# Designing a minibinder against HypA

The target is the hydrogenase maturation factor HypA from Clostridia.

Target sequence: MQSVVNIVEREAARCGHVRVEAIKLRVGELSGIMPECLREFFPIAAAGTAAEGARLDIEPLPARISCPDCGYDGPPSGTECPGCGGYGFRLTAGREFYVESMEVE

Starting binder sequence: GKEPFRFDLRDFKEKGMEVVEEDGKWYLRFRGHRIKAPNKAAAFIMLLLLAIAAENEEEQERLIKLFKKLNEQ

Modelled complex:
Amino acid sequence: MQSVVNIVEREAARCGHVRVEAIKLRVGELSGIMPECLREFFPIAAAGTAAEGARLDIEPLPARISCPDCGYDGPPSGTECPGCGGYGFRLTAGREFYVESMEVE
Amino acid sequence: GKEPFRFDLRDFKEKGMEVVEEDGKWYLRFRGHRIKAPNKAAAFIMLLLLAIAAENEEEQERLIKLFKKLNEQ
């Protein structure tokens, strides 16, 4: 079992001369990462790199909560469980930020 | 060709690549460098580009200098 980090190195095909054509990102709405900030910064930072000119495909992921008290499972609403009005729910989705795929040449 | 794979950018801590928040400011730590980022998104983009450069140390050094210059303006 190898770490996730080594996957990127294998995608680069060892020599680092890989050209990246597209990057698909999945971004949770509660990740603290704003998609418009990604779109603004990426082309500036990627200029002159293997990723210059790559398409940035950003898919937002909604927040979800699960309440063990009443069984509610769905989007959050304010500070209380939409099902019972309690505070015992937990966040089950919405903090993700990861690369789903890359298209390389 | 398309190479489907998934990695979480937070998993690079073992490689000395992590995004941290100090006093409301965002930084990328990488191999003894501490690079200020204008926001969390920028820090993760810088990490992603360093990860793509992987074993190309010359490219990584160039990127570190570039990122420091970009984020001081």
């Amino acid at each position: 079992m190898q770490s996730v980090v080594n996957i990127v190195e294998r995608e680069a095909a060892r020599c680092g001369h890989v050209r990246v054509e597209a990057i698909k990102l999945r971004v949770g709405e509660l990740s603290g990462i704003m998609p418009e900030c990604l779109r603004e910064f990426f082309p500036i930072a990627a200029a002159g790199t293997a990723a210059e000119g790559a398409r940035l495909d950003i898919e937002p992921l909604p927040a979800r909560i699960s309440c063990p008290d009443c069984g509610y499972d769905g989007p959050p609403s304010g500070t209380e469980c939409p099902g019972c009005g309690g505070y015992g729910f937990r966040l089950t989705a919405g903090r993700e930020f990861y690369v789903e795929s890359m298209e390389v040449e | 060709g398309k190479e489907p794979f998934r990695f979480d950018l937070r998993d690079f801590k073992e490689k000395g690549m992590e995004v941290v928040e100090e006093d409301g400011k965002w930084y990328l730590r990488f191999r003894g460098h501490r690079i200020k980022a204008p926001n969390k998104a920028a820090a993760f983009i810088m990490l992603l580009l360093l990860a793509i450069a992987a074993e190309n140390e010359e490219e990584q050094e160039r990127l570190i200098k570039l990122f420091k210059k970009l984020n001081e303006q």

All structures and changes in binding here are computed predictions, not measurements.

## Mutant 1

Problem: In the binder's first strand, Glu3 hydrogen-bonds to the backbone of target Met102 but lies near the like-charged target Glu11. Binder loop residue Phe5 rests against target Ile7 and Met102. How is predicted binding affected by E3R and F5L?

Solution: Positively. Arg3 keeps the backbone bond, forms a salt bridge with target Glu11 and touches Val104. Leu5 still meets target Ile7, and binder Leu5 and Leu9 gain backbone bonds to target Glu100 and Phe97, respectively. Turning repulsion into attraction plausibly helps, though neither substitution is tested alone. This mutant becomes the parent, the design on which further substitutions are made.

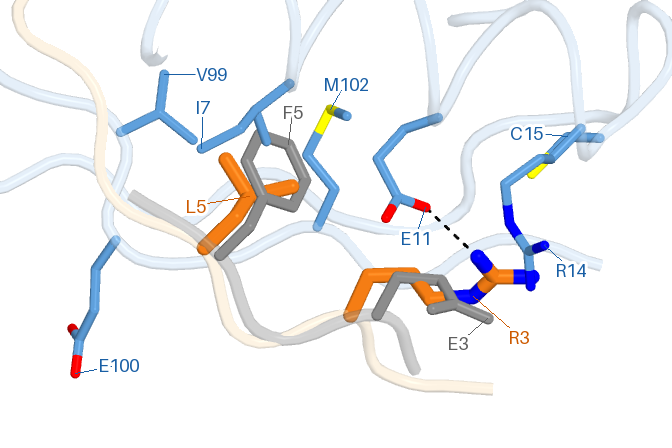
E3R and F5L near target Ile7, Glu11 and Met102, with old side chains gray, new ones orange and target residues blue. Each close-up shows one of several predicted models, with close polar atoms joined by dashes; some don't hold up in repeat predictions, and the text doesn't count them.

## Mutant 2

Problem: In the binder's loop, Leu5 contacts target Ile7, and Arg6 lies against target Tyr98. Are L5Y and R6L likely to make the binder stickier?

Solution: No, it is predicted to be less sticky, so the parent stays. Tyr5 meets target Val8, Val99 and Met102, and Leu6 retains Tyr98, but binder Leu9 loses target Val99. The larger ring may unsettle the loop, although losing the arginine could also matter.

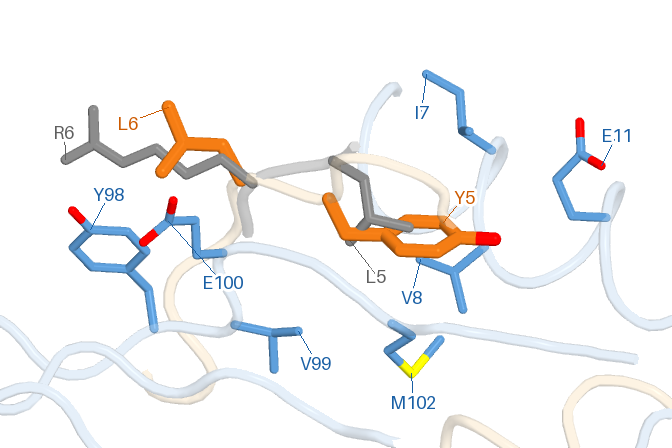
L5Y and R6L beside target Val8, Tyr98, Val99 and Met102.

## Mutant 3

Problem: Binder loop residue Arg10 hydrogen-bonds to the backbone of target Arg95, while Leu48 in the binder's first helix touches target Ile23. What do R10Y and L48F do to the modelled interaction?

Solution: They loosen it greatly, leaving no reliable model of the complex. Tyrosine may be unable to replace arginine's hydrogen bond, or phenylalanine may crowd the helix face.

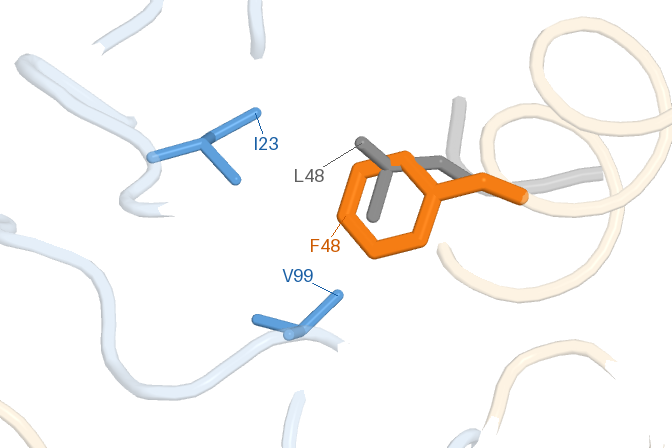
L48F with target Ile23 and Val99.

## Mutant 4

Problem: Binder loop residue Leu9 pairs with the backbone of target Phe97 and nestles against Phe97 and Val99. Ala41, in the binder's first helix, meets target Cys37 and Leu38. Would L9V and A41L tighten or loosen the predicted grip?

Solution: Loosen it sharply, and the binder's placement becomes uncertain. Valine may fall short of the surface that leucine covered, while position 41 may lack room for more than a methyl group.

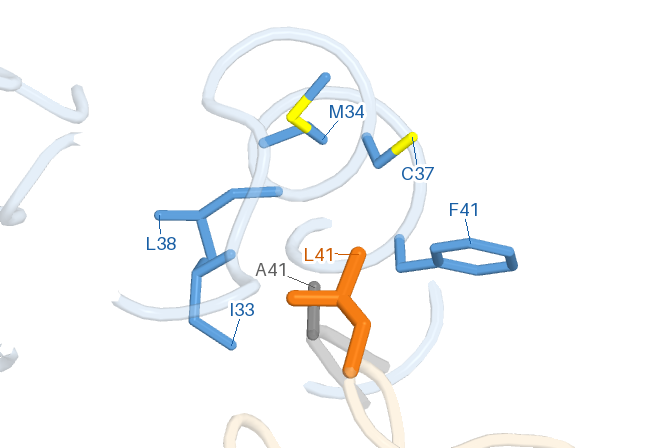
A41L among target Ile33, Cys37, Leu38 and Phe41.

## Mutant 5

Problem: Binder Arg3 forms a salt bridge with target Glu11. The binder's loop residue Asp11 has no steady partner, and its second-helix Leu70 touches target Ile44 and Ala45. How is predicted binding affected by R3G, D11K and L70F?

Solution: Very negatively, with no dependable bound structure. Glycine cannot make the salt bridge and tends to destabilize strands, making R3G a plausible cause, though the other two may contribute.

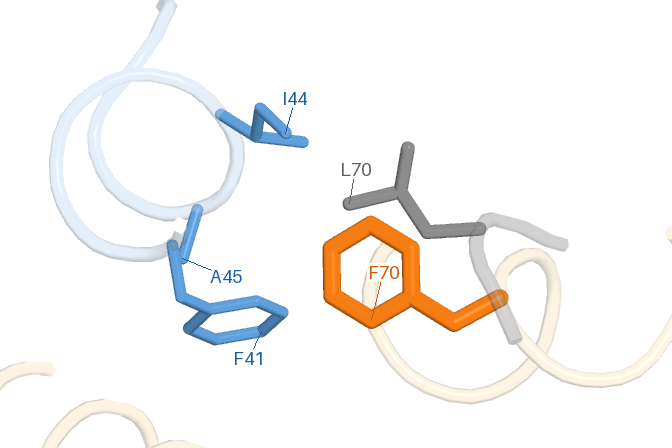
L70F near target Phe41, Ile44 and Ala45.

## Mutant 6

Problem: Binder Glu55, in the loop between the helices, sits near another negative charge, target Glu9. Is E55Y likely to make the binder stickier?

Solution: Yes, it is predicted to be stickier. Tyr55 lies across target Val8, Glu9, Ala12 and Val18. Binder Leu48 also gains target Val99, and binder Ala51 gains target Val4. The benefit probably comes from removing repulsion while covering a largely nonpolar patch with a broad ring. E55Y joins the parent.

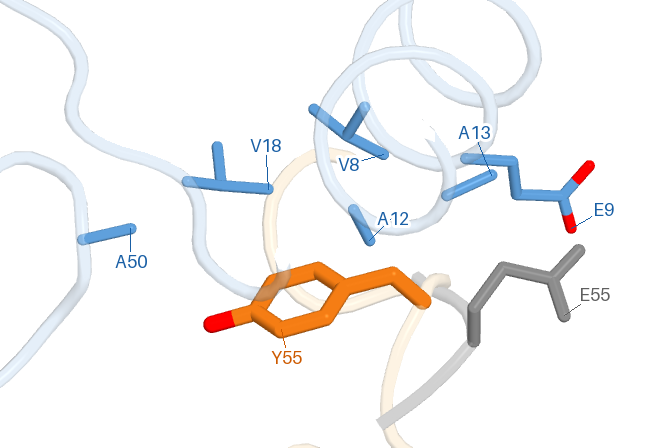
E55Y with target Val8, Glu9, Ala12 and Val18.

## Mutant 7

Problem: Binder Tyr55 now covers target Val8, Glu9, Ala12 and Val18. What does Y55S do to the modelled interaction?

Solution: It loosens it considerably. Ser55 only grazes target Glu9 and Ala12, and binder Leu48 and Ala51 lose the contacts they had gained. Serine is also neutral and carries a hydroxyl, so the ring itself appears to matter. Tyr55 stays.

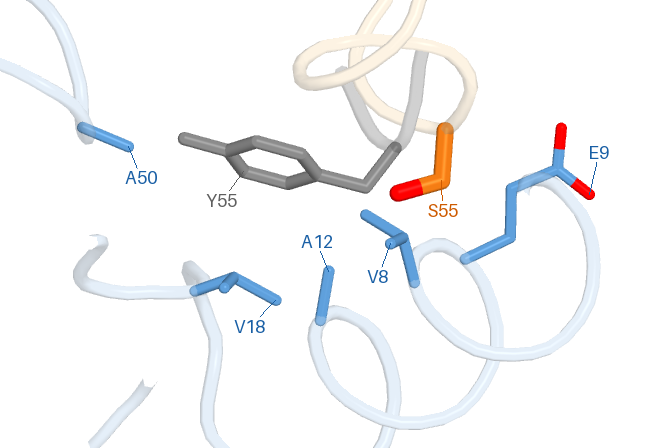
Y55S beside target Val8, Glu9, Ala12 and Val18.

## Mutant 8

Problem: In this parent, binder Leu5 sits among target Gln2, Val4, Ile7, Val99 and Met102. Glu59, in the binder's second helix, brushes target Gly48 and Thr49. Would L5D and E59D tighten or loosen the predicted grip?

Solution: Loosen it markedly. Neither aspartate holds a steady contact, and position 5 loses its backbone bond to target Glu100. Burying a charge among hydrophobic groups is costly, so L5D is the likelier cause, though it is not isolated.

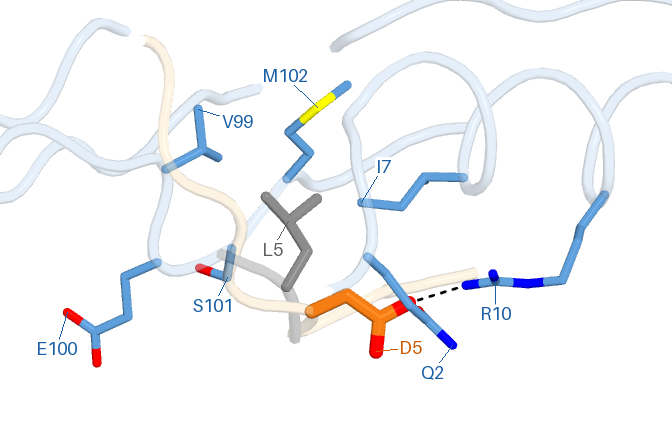
L5D among target Ile7, Val99, Glu100 and Met102.

## Mutant 9

Problem: The parent's Tyr55 spans target Val8, Glu9, Ala12 and Val18. How is predicted binding affected by Y55H?

Solution: Negatively, though less severely than by serine. His55 keeps target Ala12 and Val18 but gives up Val8 and Glu9. A smaller, more polar ring seems to do only part of tyrosine's job.

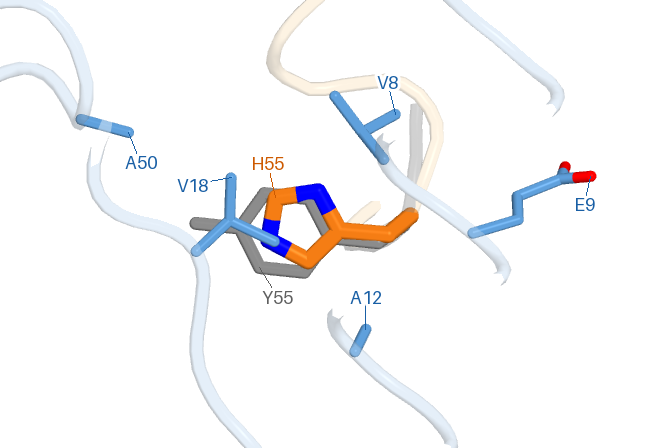
Y55H near target Val8, Glu9, Ala12 and Val18.

## Mutant 10

Problem: Arg62, in the binder's second helix, hydrogen-bonds to the backbone of target Gly48. Is R62P likely to make the binder stickier?

Solution: No, the prediction is a less sticky binder. Pro62 has no lasting contact, and the binder shifts: its Asn56 reaches target His17 and Val18, while its Gly1 loses a backbone bond to target Val104. Proline cannot donate arginine's hydrogen bond and may also distort the helix.

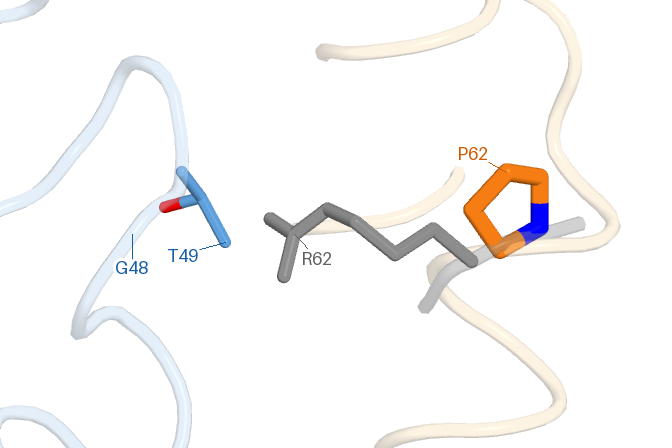
R62P with target Gly48 and Thr49.

## Mutant 11

Problem: Along the binder's first helix, Ile45 contacts target Leu38, Phe41 and Phe42, and Leu49 contacts target Ala45 and Ala46. Binder Glu59 skims target Gly48 and Thr49. What do I45V, L49V and E59M do to the modelled interaction?

Solution: They loosen it greatly, and no trustworthy complex emerges. Shortening two neighboring hydrophobic side chains probably leaves gaps against the target's helix. The share due to E59M is unknown.

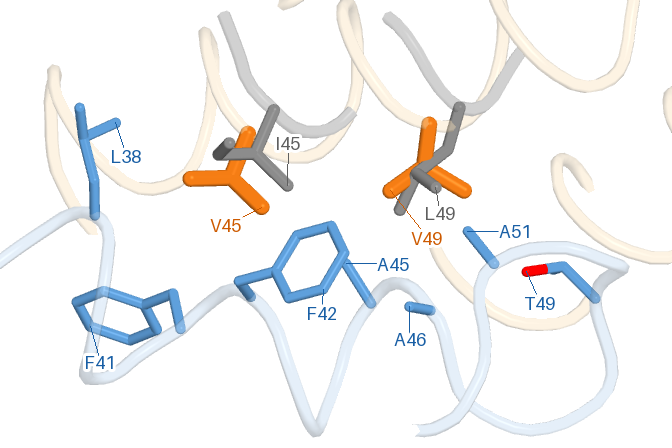
I45V and L49V facing target Leu38, Phe41, Phe42, Ala45 and Ala46.

## Mutant 12

Problem: On the same binder helix, Phe44 meets target Phe97, and Ala51 meets target Val4. Would F44M and A51I tighten or loosen the predicted grip?

Solution: Loosen it substantially. Met44 still reaches target Phe97, but Ile51 has no stable partner, and binder Lys2, Arg3 and Leu5 each lose contact area. Methionine may be a poor replacement for ring-to-ring packing, or isoleucine may be too bulky for alanine's place.

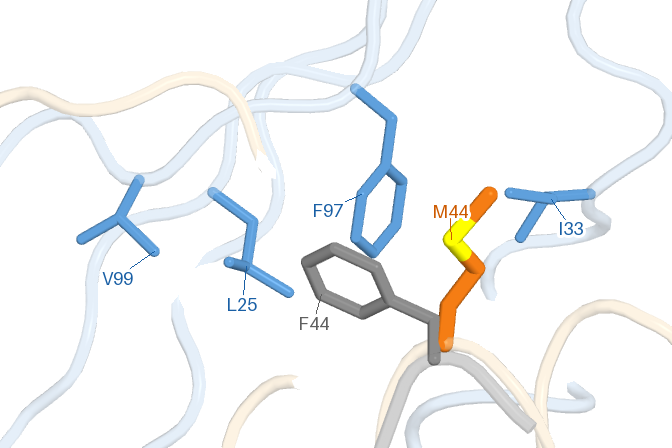
F44M among target Leu25, Ile33, Phe97 and Val99.

## Mutant 13

Problem: In the binder's loop, Arg6 rests on target Met1 and Tyr98, while Asp8 lightly contacts target Phe97 and Tyr98. How is predicted binding affected by R6E and D8K?

Solution: Very negatively, and the binder cannot be placed reliably. Arginine suits an aromatic neighbor better than glutamate does, which may explain part of the loss, but the two charge reversals cannot be separated.

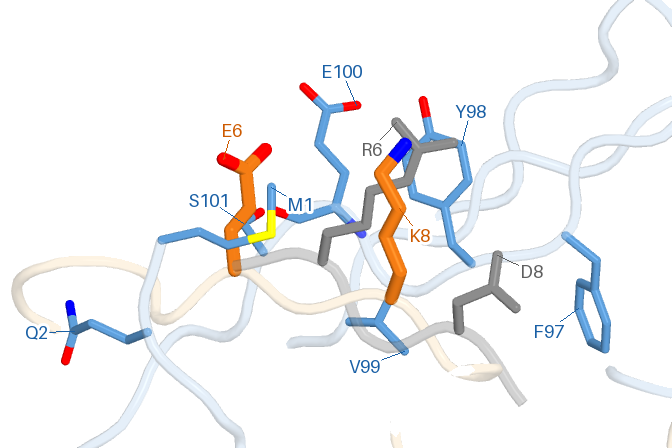
R6E and D8K overlaid on the parent's pose, near target Met1, Phe97 and Tyr98.

## Mutant 14

Problem: Binder loop residue Phe7 touches target Val4 and Val99 and shares a backbone hydrogen bond with Val99. Is F7I likely to make the binder stickier?

Solution: No, it is predicted to be far less sticky. Ile7 keeps those contacts and adds target Val8, so the local contacts do not explain the result. Elsewhere, binder Arg3, Ala51 and Ala54 lose target Ile7, Val4 and Val5, respectively, which may reflect a poorer overall fit.

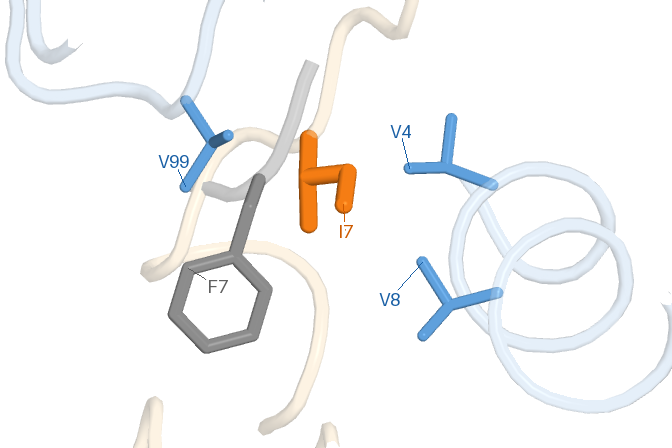
F7I with target Val4, Val8 and Val99.

## Mutant 15

Problem: Binder Phe7 lies against target Val4 and Val99. The binder's first-helix Ala42 touches target Phe41, and its second-helix Leu66 has no steady partner. What do F7T, A42L and L66M do to the modelled interaction?

Solution: They tighten it. Thr7 keeps the old contacts and adds a hydrogen bond to the backbone of target Val4. Leu42 only grazes target Phe41, and Met66 brushes target Ala45, Ala47 and Thr49. Binder Glu14 gains a hydrogen bond to target Ser3, and binder Lys15 a salt bridge to target Glu9. These polar links may outweigh some packing lost along the binder's first helix, but no single substitution can claim the gain. All three enter the parent.

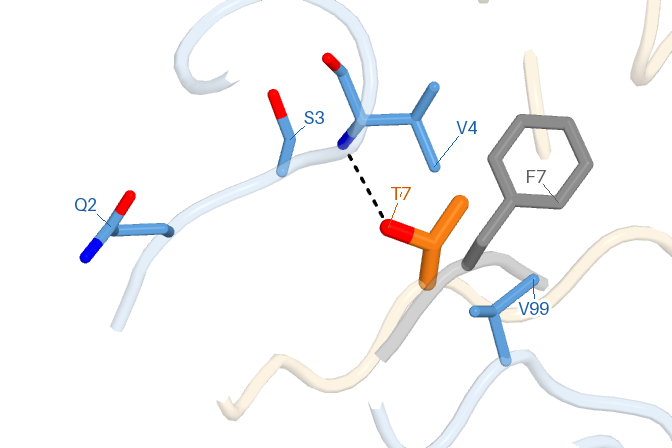
F7T beside target Gln2, Ser3, Val4 and Val99.

## Mutant 16

Problem: Binder Gly1 pairs with the backbone of target Val104. In the binder's loop, Arg6 meets target Met1 and Tyr98, and Leu9 meets target Phe97 and Val99. Would G1L, R6V and L9E tighten or loosen the predicted grip?

Solution: Loosen it severely, leaving the bound arrangement unresolved. A charge at hydrophobic position 9 is a reasonable suspect, although all three substitutions alter the segment that runs along the target's strand.

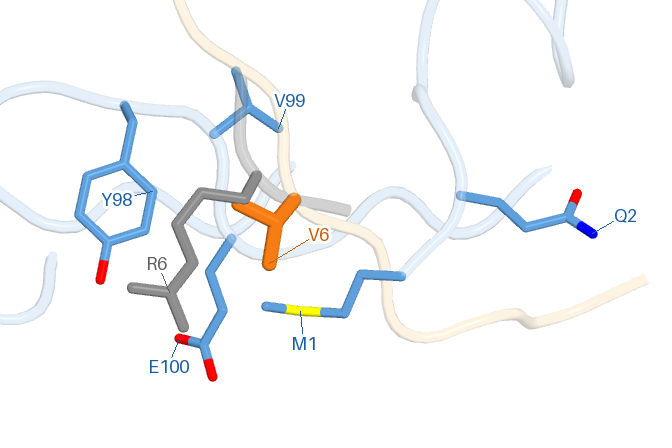
R6V near target Met1, Tyr98 and Glu100.

## Mutant 17

Problem: In the binder's first helix, Phe44 now contacts target Ile33 and Phe97, and Ile52 contacts target Val20. How is predicted binding affected by F44L and I52L?

Solution: Very negatively, with no credible bound structure. Both positions stay hydrophobic, which suggests that shape matters at one or both: leucine has neither phenylalanine's flat ring nor isoleucine's branching pattern.

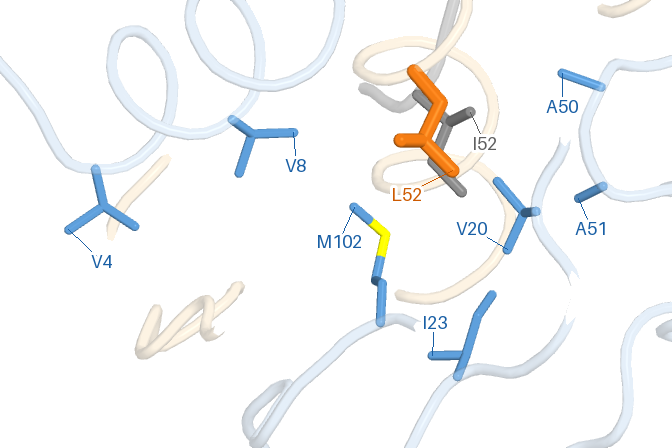
I52L among target Val8, Val20, Ile23 and Met102.

## Mutant 18

Problem: Binder Thr7 hydrogen-bonds to target Val4 and Val99, binder Leu49 touches target Ala45 and Ala46, and binder Tyr55 covers target Val8, Ala12 and Val18. Are T7M, L49A and Y55E likely to make the binder stickier?

Solution: No, it is predicted to be much less sticky, and its position is unclear. Y55E restores the glutamate that tyrosine outperformed in mutant 6. Removing threonine's hydroxyl and trimming leucine may add to the cost.

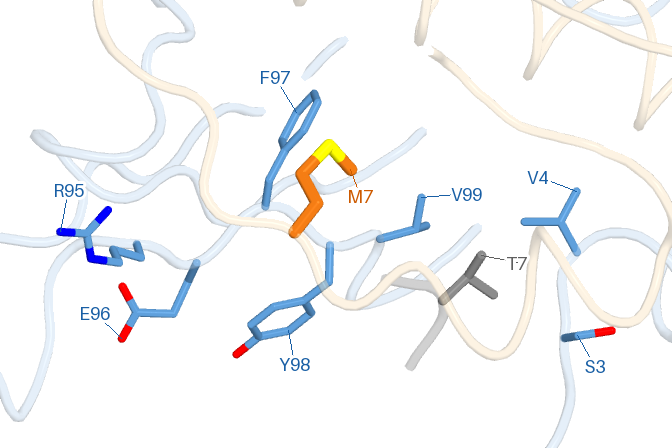
T7M overlaid on the parent's pose, near target Ser3, Val4 and Val99.

## Mutant 19

Problem: The binder's first-helix Ala51 sits against target Val4, and its second-helix Glu59 just reaches target Gly48 and Thr49. What do A51R and E59M do to the modelled interaction?

Solution: They loosen it greatly, with no dependable placement. A long, charged arginine probably fits poorly against valine. This agrees with mutant 12, which also enlarged position 51, but neither A51R nor E59M is tested alone.

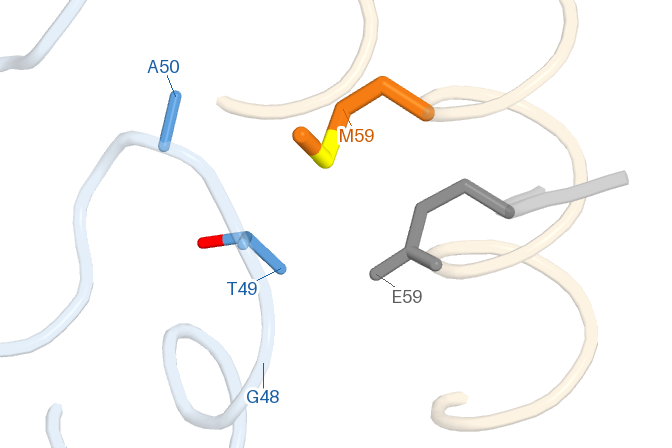
E59M beside target Gly48, Thr49 and Ala50.

## What the target wants

The best design is mutant 15, carrying E3R, F5L, F7T, A42L, E55Y and L66M. It is predicted to bind far better than the starting binder, and its interface is modelled with confidence.

Final sequence: GKRPLRTDLRDFKEKGMEVVEEDGKWYLRFRGHRIKAPNKALAFIMLLLLAIAAYNEEEQERLIKMFKKLNEQ

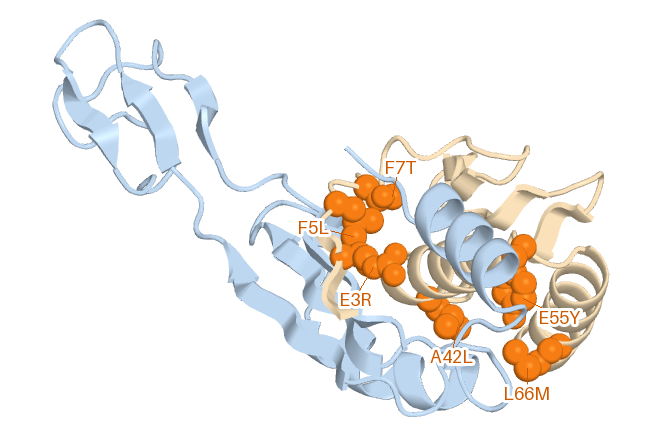
The final complex, with the target pale blue, the binder pale orange and side chains that differ from the start as orange spheres.

The predictions favor a binder whose positions 1, 3, 5, 7 and 9 form backbone hydrogen bonds along the target strand from Val104 to Phe97. The favored side chains are a positive one at 3, facing target Glu11, leucines at 5 and 9, arginine at 6 and a hydrogen-bonding threonine at 7.

On the binder's first helix, they favor a closely fitted hydrophobic face of Phe44, Ile45, Leu48, Leu49 and Ile52, with small alanines at 41 and 51. Most of these preferences are inferred from combined substitutions. Single substitutions give firmer support to a broad aromatic ring at 55, over target Val8, Ala12 and Val18, and to arginine over proline at 62, beside target Gly48.

The predictions disfavor acidic groups facing target Glu9 or Glu11, charges at hydrophobic sites, isoleucine at 7, proline within the second helix, and shrinking, enlarging or reshaping the side chains of the fitted helix face.